User: The target is a DUF2384 domain-containing protein from Pseudomonas: MEAAAPGRAGKAKAAVVKSKGVLFKTRYAAERYKATLEGKSTDLSKSALVASLLTSGASPDDLGAVYRVTKEGITIAALTEFTKSLQMFNSDYLLMALTGLSERTIQRRQQKPAEPLNSEQSARAFLGAQILEQAIRVIGTPELAEAWMSKPAIGLDGRRPIDLLDNSIGTQLVSEFLTRLEYGVYQ

The starting minibinder is: MSLEEARKKMQLKINYRIFMKYFDAMEKKRKKENGGKAEGPLSEEEKKEYKELLKKANKEVKAKKKKLSKMSLEEVLAALIEVEEEEAMSQ

Folding the sequences together gives this model.
């Protein structure tokens, strides 16, 4: 009853959808291709940015602004929104990793969303957010980046990347690894 | 999206797939040799194997970068969207 199914010749392959002269396996892919060529935004280009943690729209490349924001303190509300905007699994887990705070403390702070973290927690969280943004850009999706961050990596001596965010040396190790992945091995 | 941006995004997808192919293979071997454990410091033998793995992966990445530099915007975008569809289906 599910319609007049076509014959079985070549059945292993799904229908082919043509869009702008290129063939795709699905209508969804064909529509994304068409939209991308027409300049319409797609999920491909959207990601959370660490800029959302900065007040007044300051650039993350402006170290003076970054210093000021981390000194004054990032709120748990801003950090929570950052993690949710990345479509990451286990937002509470990411908050714990980024801040170093216990689950109980995170839940308590979420009841006071405007209260800032102290400068050490804020700086840690900003550096970790930068690593997450780098991982998403290099690996390609928040889901794949989270999966990679959560598992032991042979390139990081069998450590989980998420565990290395607990200090600046660990964040440097993860960042250098992602840079090598992005550009290959350079001299 | 410009051609340069599309090429960079496609190259990142290619790099990740190439490295993960080699990393997954080494992880499976490591688990077999270490009683099912993937975590913890690499042995000196594993460190040597990792360095050889990186050489192979980088060689493939460089070859793919050369091929990608010859593709048109339409070809790159079509390839990129196909890769993303495959990622969505596998998740």
């Amino acid at each position: 009853m599910e319609a007049a199914a076509p014959g079985r010749a070549g059945k292993a392959k799904a229908a082919v959808v043509k869009s702008k002269g290129v063939l795709f396996k699905t209508r969804y892919a064909a529509e994304r291709y068409k939209a991308t060529l027409e300049g319409k935004s797609t999920d491909l280009s959207k990601s959370a940015l660490v800029a959302s943690l900065l007040t007044s729209g300051a650039s993350p490349d402006d170290l003076g602004a970054v210093y000021r924001v981390t000194k004054e303190g990032i709120t748990i509300a801003a950090l929570t929104e950052f993690t949710k905007s990345l479509q990451m699994f286990n937002s509470d887990y990411l908050l714990m990793a980024l801040t170093g705070l216990s689950e109980r403390t995170i839940q308590r702070r979420q009841q006071k969303p405007a209260e800032p973290l102290n400068s050490e927690q804020s700086a840690r969280a900003f550096l970790g957010a930068q690593i997450l943004e780098q991982a998403i850009r290099v690996i390609g999706t928040p889901e794949l980046a989270e999966a990679w961050m959560s598992k032991p990596a042979i390139g990081l001596d069998g450590r989980r990347p998420i565990d290395l965010l607990d200090n600046s040396i660990g964040t440097q190790l993860v960042s250098e690894f992602l840079t090598r992945l992005e550009y290959g091995v350079y001299q | 999206m410009s051609l340069e941006e599309a090429r960079k995004k496609m190259q990142l997808k290619i790099n990740y797939r190439i490295f993960m192919k080699y990393f997954d293979a080494m992880e499976k071997k490591r688990k077999k040799e270490n009683g099912g454990k993937a975590e913890g410091p690499l042995s000196e033998e594993e460190k040597k194997e990792y360095k050889e793995l990186l050489k192979k992966a980088n060689k493939e990445v460089k070859a793919k970068k050369k091929k990608l530099s010859k593709m048109s915007l339409e070809e790159v975008l079509a390839a990129l969207i196909e890769v993303e569809e495959e990622e969505a289906m596998s998740q």

Expert: All structures and binding changes discussed here are computational predictions, not experimental observations.

User: The first candidate puts asparagine in place of the binder's Met89, which has no stable target contact. Briefly, what happens to binding?

Expert: Essentially no predicted effect. Asn89 makes no lasting contact either, which probably explains why. The starting design remains the current lead.

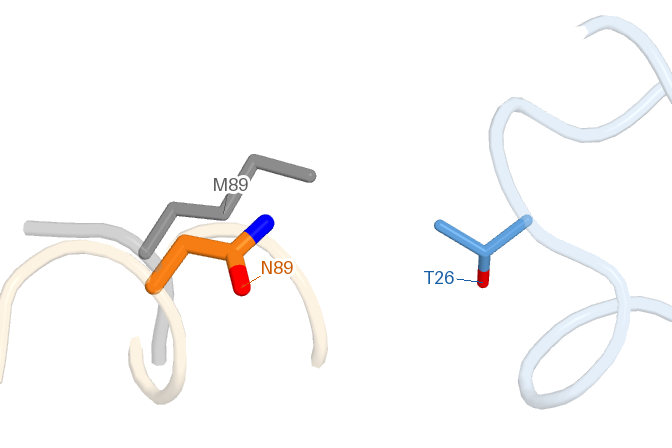
Asparagine in place of Met89, with target Thr26; old side chains are gray, new ones orange and target residues blue. Only one of the repeated predictions is pictured each time, with dashes for its possible hydrogen bonds; a bond that most other predictions lack is treated as absent in the text.

User: Take methionine in place of Lys47, which has no steady contact, and serine in place of Gln91, which grazes target Thr141, Glu143 and Leu144. Improvement or regression?

Expert: A predicted regression. Met47 stays unengaged and Ser91 meets target Glu143, but binder Gly40 loses its backbone hydrogen bond to target Gly158, and contacts with target Ile154 and Asp157 thin out. These losses may matter, though neither mutation can be singled out.

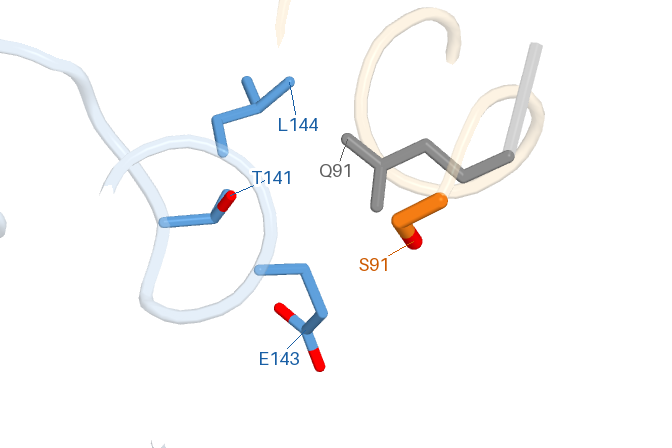
Serine in place of Gln91, with target Thr141, Glu143 and Leu144.

User: Weaker or stronger: isoleucine in place of Met26, which rests on target Ile154, plus asparagine in place of Pro41, which brushes target Asp157?

Expert: Weaker, as modelled. The new residues lie against the same partners, but binder Gly40 again loses its hydrogen bond. Removing the rigid proline may loosen that loop, or branched isoleucine may suit the first helix less well.

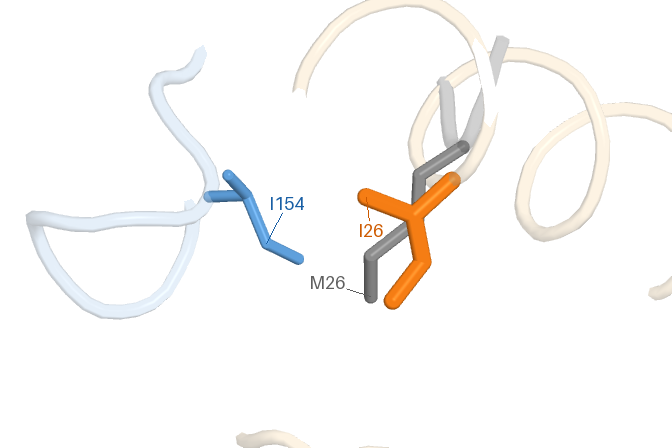
Isoleucine in place of Met26, with target Ile154.

User: Characterise tyrosine in place of both Asn15 and Glu82. Asn15 hydrogen-bonds to the backbone of target Leu181 and Glu182; Glu82 skims target Leu23 and Phe24.

Expert: Unfavourable: predicted binding suffers. Tyr15 lies along target Glu182, Tyr183 and Gly184, and Tyr82 reaches target Pro6. The added surface plausibly fails to repay the loss of asparagine's hydrogen bonds, though either mutation could be responsible.

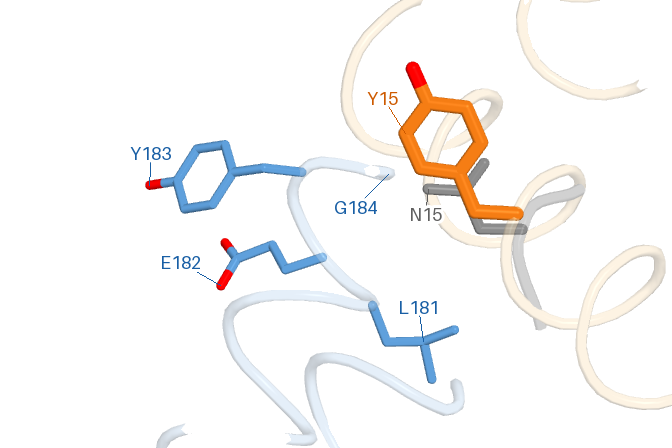
Tyrosine in place of Asn15, with target Leu181, Glu182, Tyr183 and Gly184.

User: Binder Glu87 leans on target Leu144. What does lysine in its place do to binding?

Expert: Impairs it, in the prediction. Lys87 only grazes target Thr141 and Leu144. Looser packing is a likely cause, and the reversed charge may contribute.

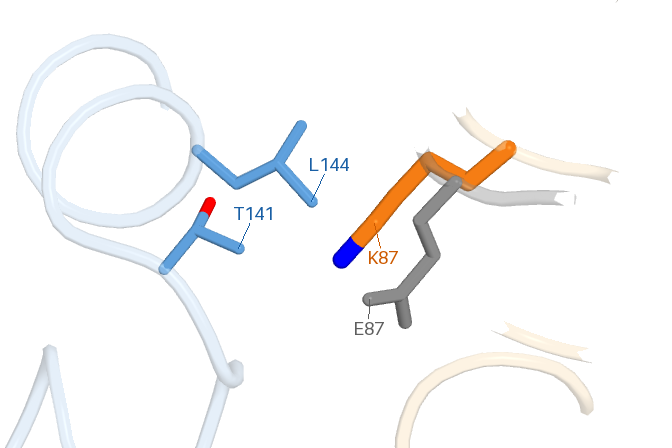
Lysine in place of Glu87, with target Thr141 and Leu144.

User: Is aspartate in place of that same Glu87, with methionine in place of the lightly touching Gln91, an improvement or a regression?

Expert: Neither; it is predicted to perform on par, so the current lead stays. Asp87 keeps the contact with target Leu144, and Met91 meets target Glu143. A shorter acid seems tolerable where lysine is not.

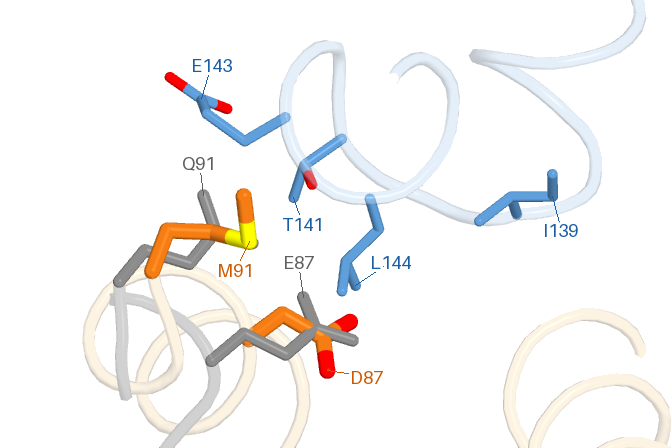
Methionine in place of Gln91 and aspartate in place of Glu87, with target Ile139, Thr141, Glu143 and Leu144.

User: Weaker or stronger: serine in place of Lys9, which has no regular partner, and glutamate in place of Ala78, which sits against target Phe24?

Expert: Stronger, by prediction, and this becomes the current lead. Ser9 stays free, Glu78 reaches target Val22 and Tyr33, and binder Met20 meets target Trp148. Glutamate's longer reach may help, although the mutations are not separated. The Met20 contact also appears in poorer candidates, so it is hardly sufficient.

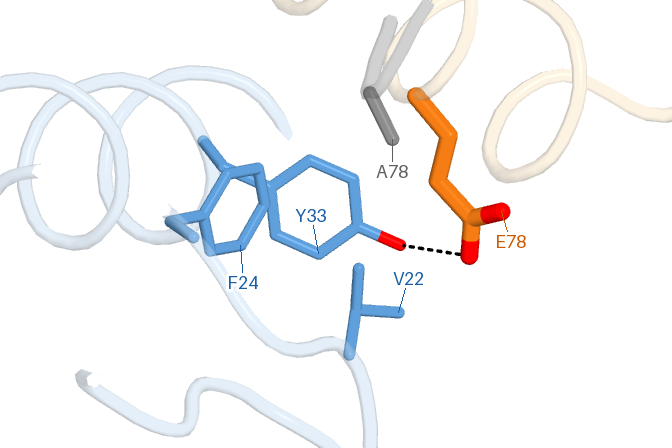
Glutamate in place of Ala78, with target Val22, Phe24 and Tyr33.

User: Characterise tyrosine in place of Lys8, which salt-bridges to target Glu182, with arginine in place of Leu42, which holds target Asp157 through packing and a backbone hydrogen bond.

Expert: Unfavourable: computed binding suffers. Tyr8 hydrogen-bonds to target Arg137 and Glu182, and Arg42 adds a bond to the backbone of target Ile154. However, the salt bridge and binder Gly40's backbone bond disappear, probably outweighing those gains.

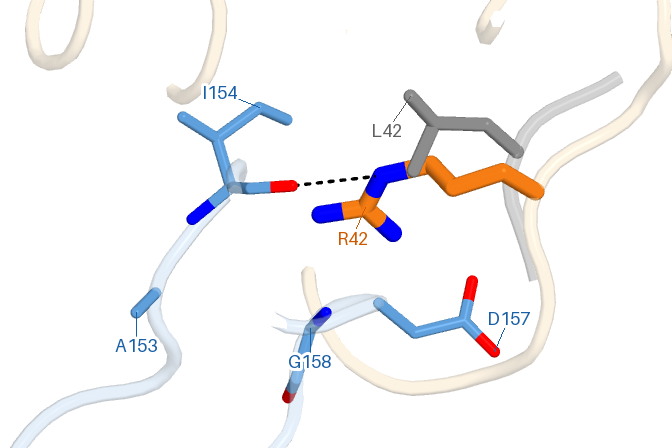
Arginine in place of Leu42, with target Ala153, Ile154, Asp157 and Gly158.

User: Consider lysine in place of the unengaged Ser9, and asparagine in place of Phe23, which presses on target Ile154 and Phe177. Briefly, the effect on binding?

Expert: The pair improves predicted binding, and both carry forward. The restored Lys9 now salt-bridges to target Asp43, while Asn23 only brushes target Ile154. Binder Asn15 gains a backbone hydrogen bond to target Tyr186, and binder Phe19 meets target Phe177. Less bulk may let the first helix settle differently, but the credit cannot be divided.

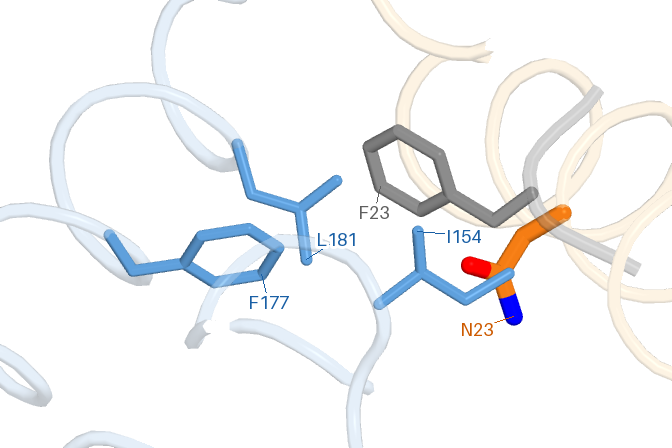
Asparagine in place of Phe23, with target Ile154, Phe177 and Leu181.

User: Binder Glu27 scarcely reaches target Pro152 and Ile154. Is isoleucine in its place an improvement or a regression?

Expert: Neither; modelled binding is on par, and the mutation is not kept. Ile27 nestles against both residues, but binder Asn15 loses contact with target Gly184, perhaps offsetting the gain.

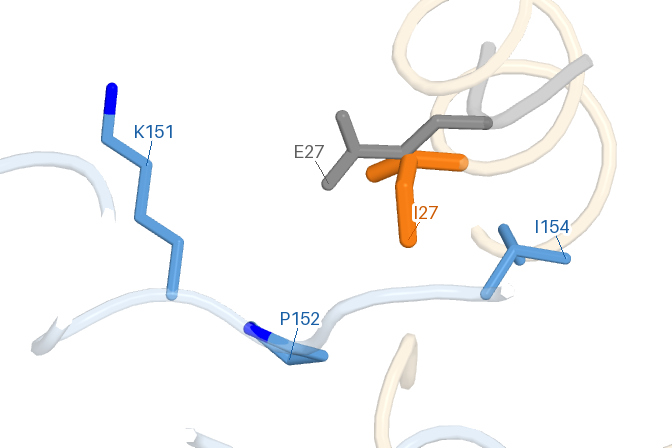
Isoleucine in place of Glu27, with target Lys151, Pro152 and Ile154.

User: Weaker or stronger: isoleucine in place of Glu39, a loop residue resting on target Pro152?

Expert: Neither, as predicted, so the current lead stands. Ile39 has no lasting contact, and the loop loses its hydrogen bonds to target Asp157 and Gly158, while binder Val61 meets target Gly184. The contacts do not explain why this costs so little.

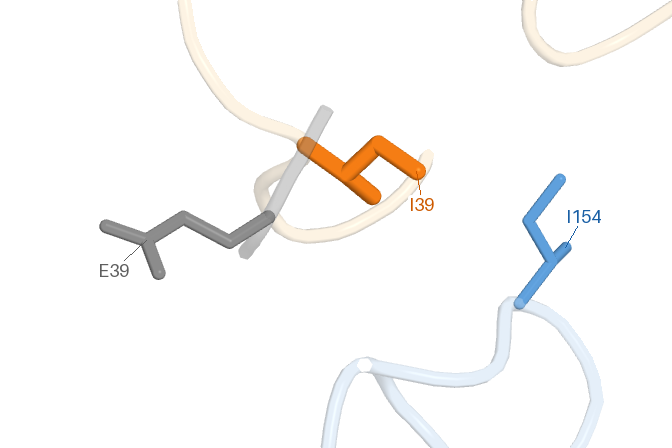
Isoleucine in place of Glu39, with target Ile154 and the old binder overlaid on the new pose.

User: Characterise methionine in place of Leu54, which contacts target Tyr186 and Gln187, plus tyrosine in place of Glu85, which touches target Lys25 and Ala29 and hydrogen-bonds to target Thr26.

Expert: Neutral: predicted binding is about the same, and neither is kept. Met54 retains its partners, Tyr85 disengages and the binder shifts, losing Lys9's salt bridge. A new contact between binder Tyr50 and target Gln187 may partly compensate.

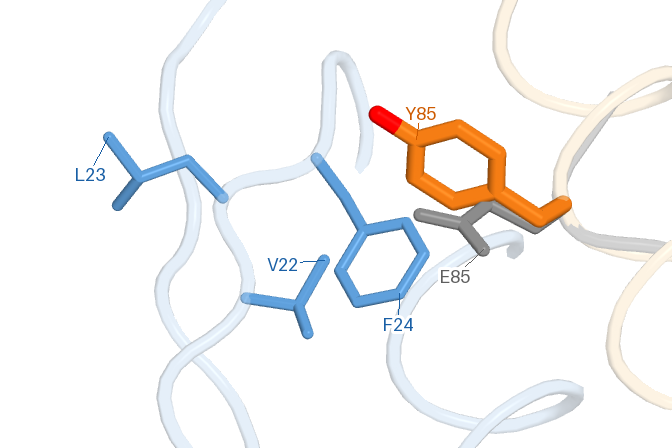
Tyrosine in place of Glu85, with target Val22, Leu23 and Phe24 and the old binder overlaid on the new pose.

User: What does aspartate in place of Glu39, beside target Pro152, do to binding?

Expert: No appreciable effect is predicted, and the current lead is unchanged. Asp39 preserves both the charge and that contact, so the extra length seems unnecessary.

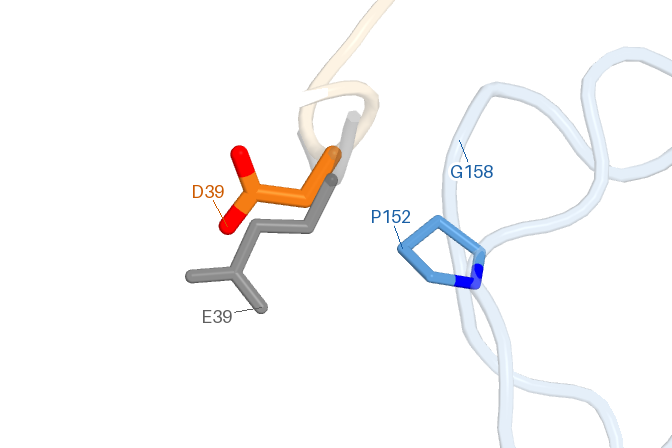
Aspartate in place of Glu39, with target Pro152 and Gly158.

User: Binder Leu12 lies against target Glu182. Is glutamate in its place an improvement or a regression?

Expert: A regression in computed binding. Glu12 still touches target Glu182, but this brings two negative charges together, and they probably repel.

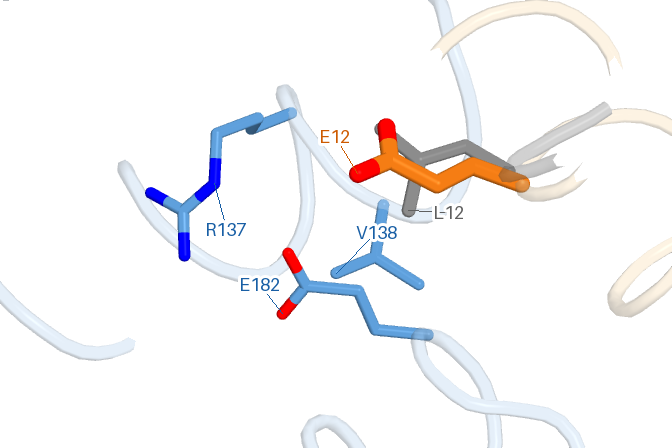
Glutamate in place of Leu12, with target Arg137, Val138 and Glu182.

User: Weaker or stronger: phenylalanine in place of Leu12 and aspartate in place of Glu39, which touch target Glu182 and Pro152 respectively?

Expert: Weaker, the model predicts. Both contacts persist, but binder Ile81 leaves target Phe24, and binder Glu85 loses its bond to the backbone of target Thr26. Since Asp39 alone is neutral, suspicion falls on Phe12, whose ring may be too bulky.

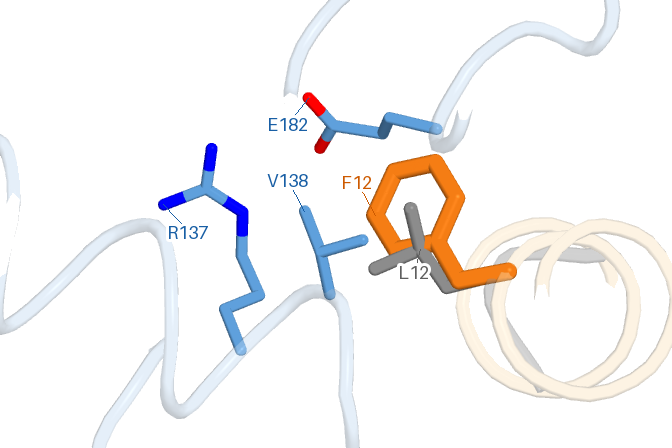
Phenylalanine in place of Leu12, with target Arg137, Val138 and Glu182.

User: Characterise alanine in place of Phe19, which sits against target Phe177, Leu181 and Tyr186.

Expert: Favourable: predicted binding improves, making this the current lead. Ala19 keeps only target Tyr186, but binder Leu12 gains target Val138, and binder Asn23 settles against target Ile154 and hydrogen-bonds to its backbone. Removing the ring apparently lets the rest of the helix fit better.

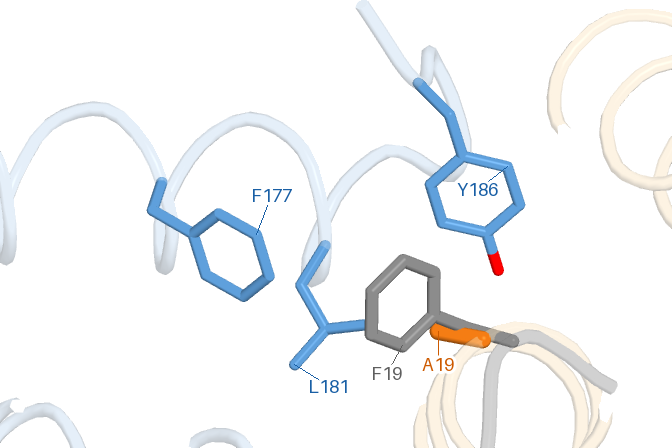
Alanine in place of Phe19, with target Phe177, Leu181 and Tyr186.

User: Take glutamate in place of Leu42, which contacts target Ile154 and Asp157, and proline in place of Lys47, which grazes that aspartate. The effect on binding?

Expert: The pair severely impairs predicted binding. Neither new residue holds the target, and binder Glu27 loses a salt bridge to target Lys151. Glu42 may be repelled by target Asp157, while proline may distort the second helix.

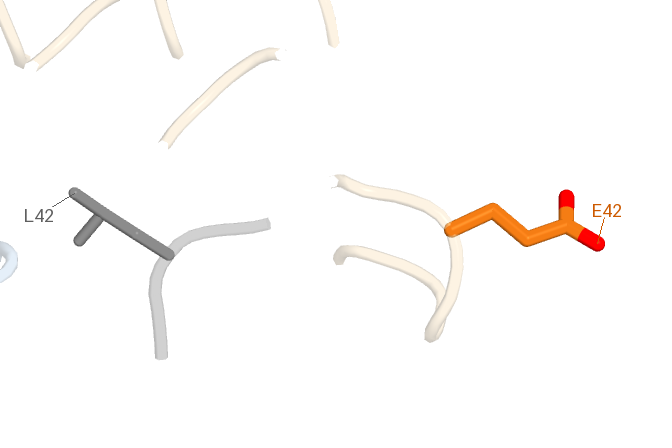
Glutamate in place of Leu42, with the old binder overlaid on the new pose and no target residue close enough to draw.

User: Improvement or regression: alanine in place of Leu12, which touches target Val138 and Glu182, with valine in place of Glu84, which salt-bridges to target Arg32?

Expert: A large predicted regression. Ala12 keeps only target Glu182, Val84 trades the salt bridge for contact with target Thr36, and the third helix loses packing against target Val22 and Phe24. Weakening two separate anchors probably explains the drop, though their shares are unknown.

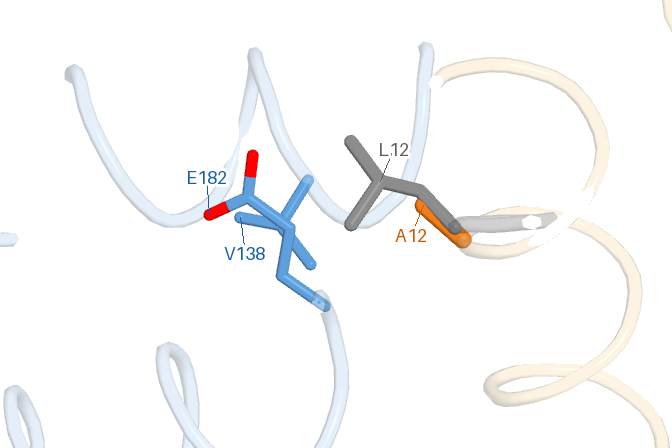
Alanine in place of Leu12, with target Val138 and Glu182 and the old binder overlaid on the new pose.

User: Which design is best overall?

Expert: The one with glutamate in place of Ala78, asparagine in place of Phe23 and alanine in place of Phe19. It is predicted to bind far better than the start: MSLEEARKKMQLKINYRIAMKYNDAMEKKRKKENGGKAEGPLSEEEKKEYKELLKKANKEVKAKKKKLSKMSLEEVLEALIEVEEEEAMSQ

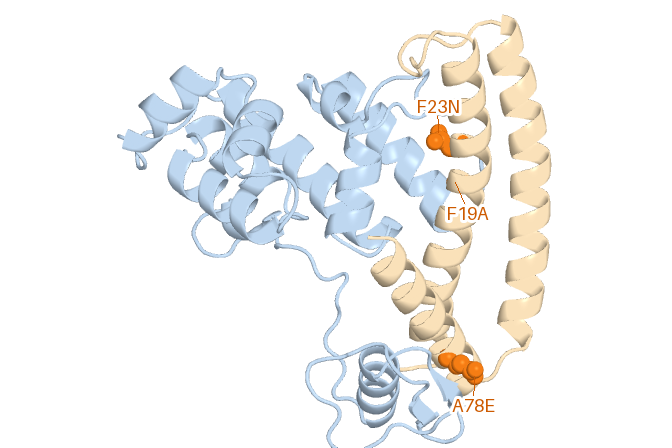
The final complex, with the target pale blue, the binder pale orange and side chains that differ from the start as orange spheres.

User: What does this target want from a binder?

Expert: On the binder's first helix, the predictions favour lysines at 8 and 9 facing target Glu182 and Asp43, leucine at 12 against target Val138, and asparagine at 15 bonding to the target backbone. Small Ala19 and polar Asn23 feature in the best design, suggesting that fit matters more here than aromatic bulk.

In the loop, they favour Leu42 against target Ile154 and Asp157, with Gly40 bonding to target Gly158. The second helix supplies Tyr50 against target Ile154, and Leu54, Asn58 and Val61 around target Tyr186. The third sets hydrophobic Leu77 and Ile81 against target Tyr33, with glutamates at 78, 84 and 87 meeting target Val22, Arg32 and Leu144. Binder positions 27, 39, 85 and 89 appear tolerant.

The predictions argue against an acid or a large ring at 12 and lysine at 87. Judging from paired mutations only, they also discourage tyrosine at 8 or 15, alanine at 12, a charge at 42, proline at 47 and removing the acid at 84.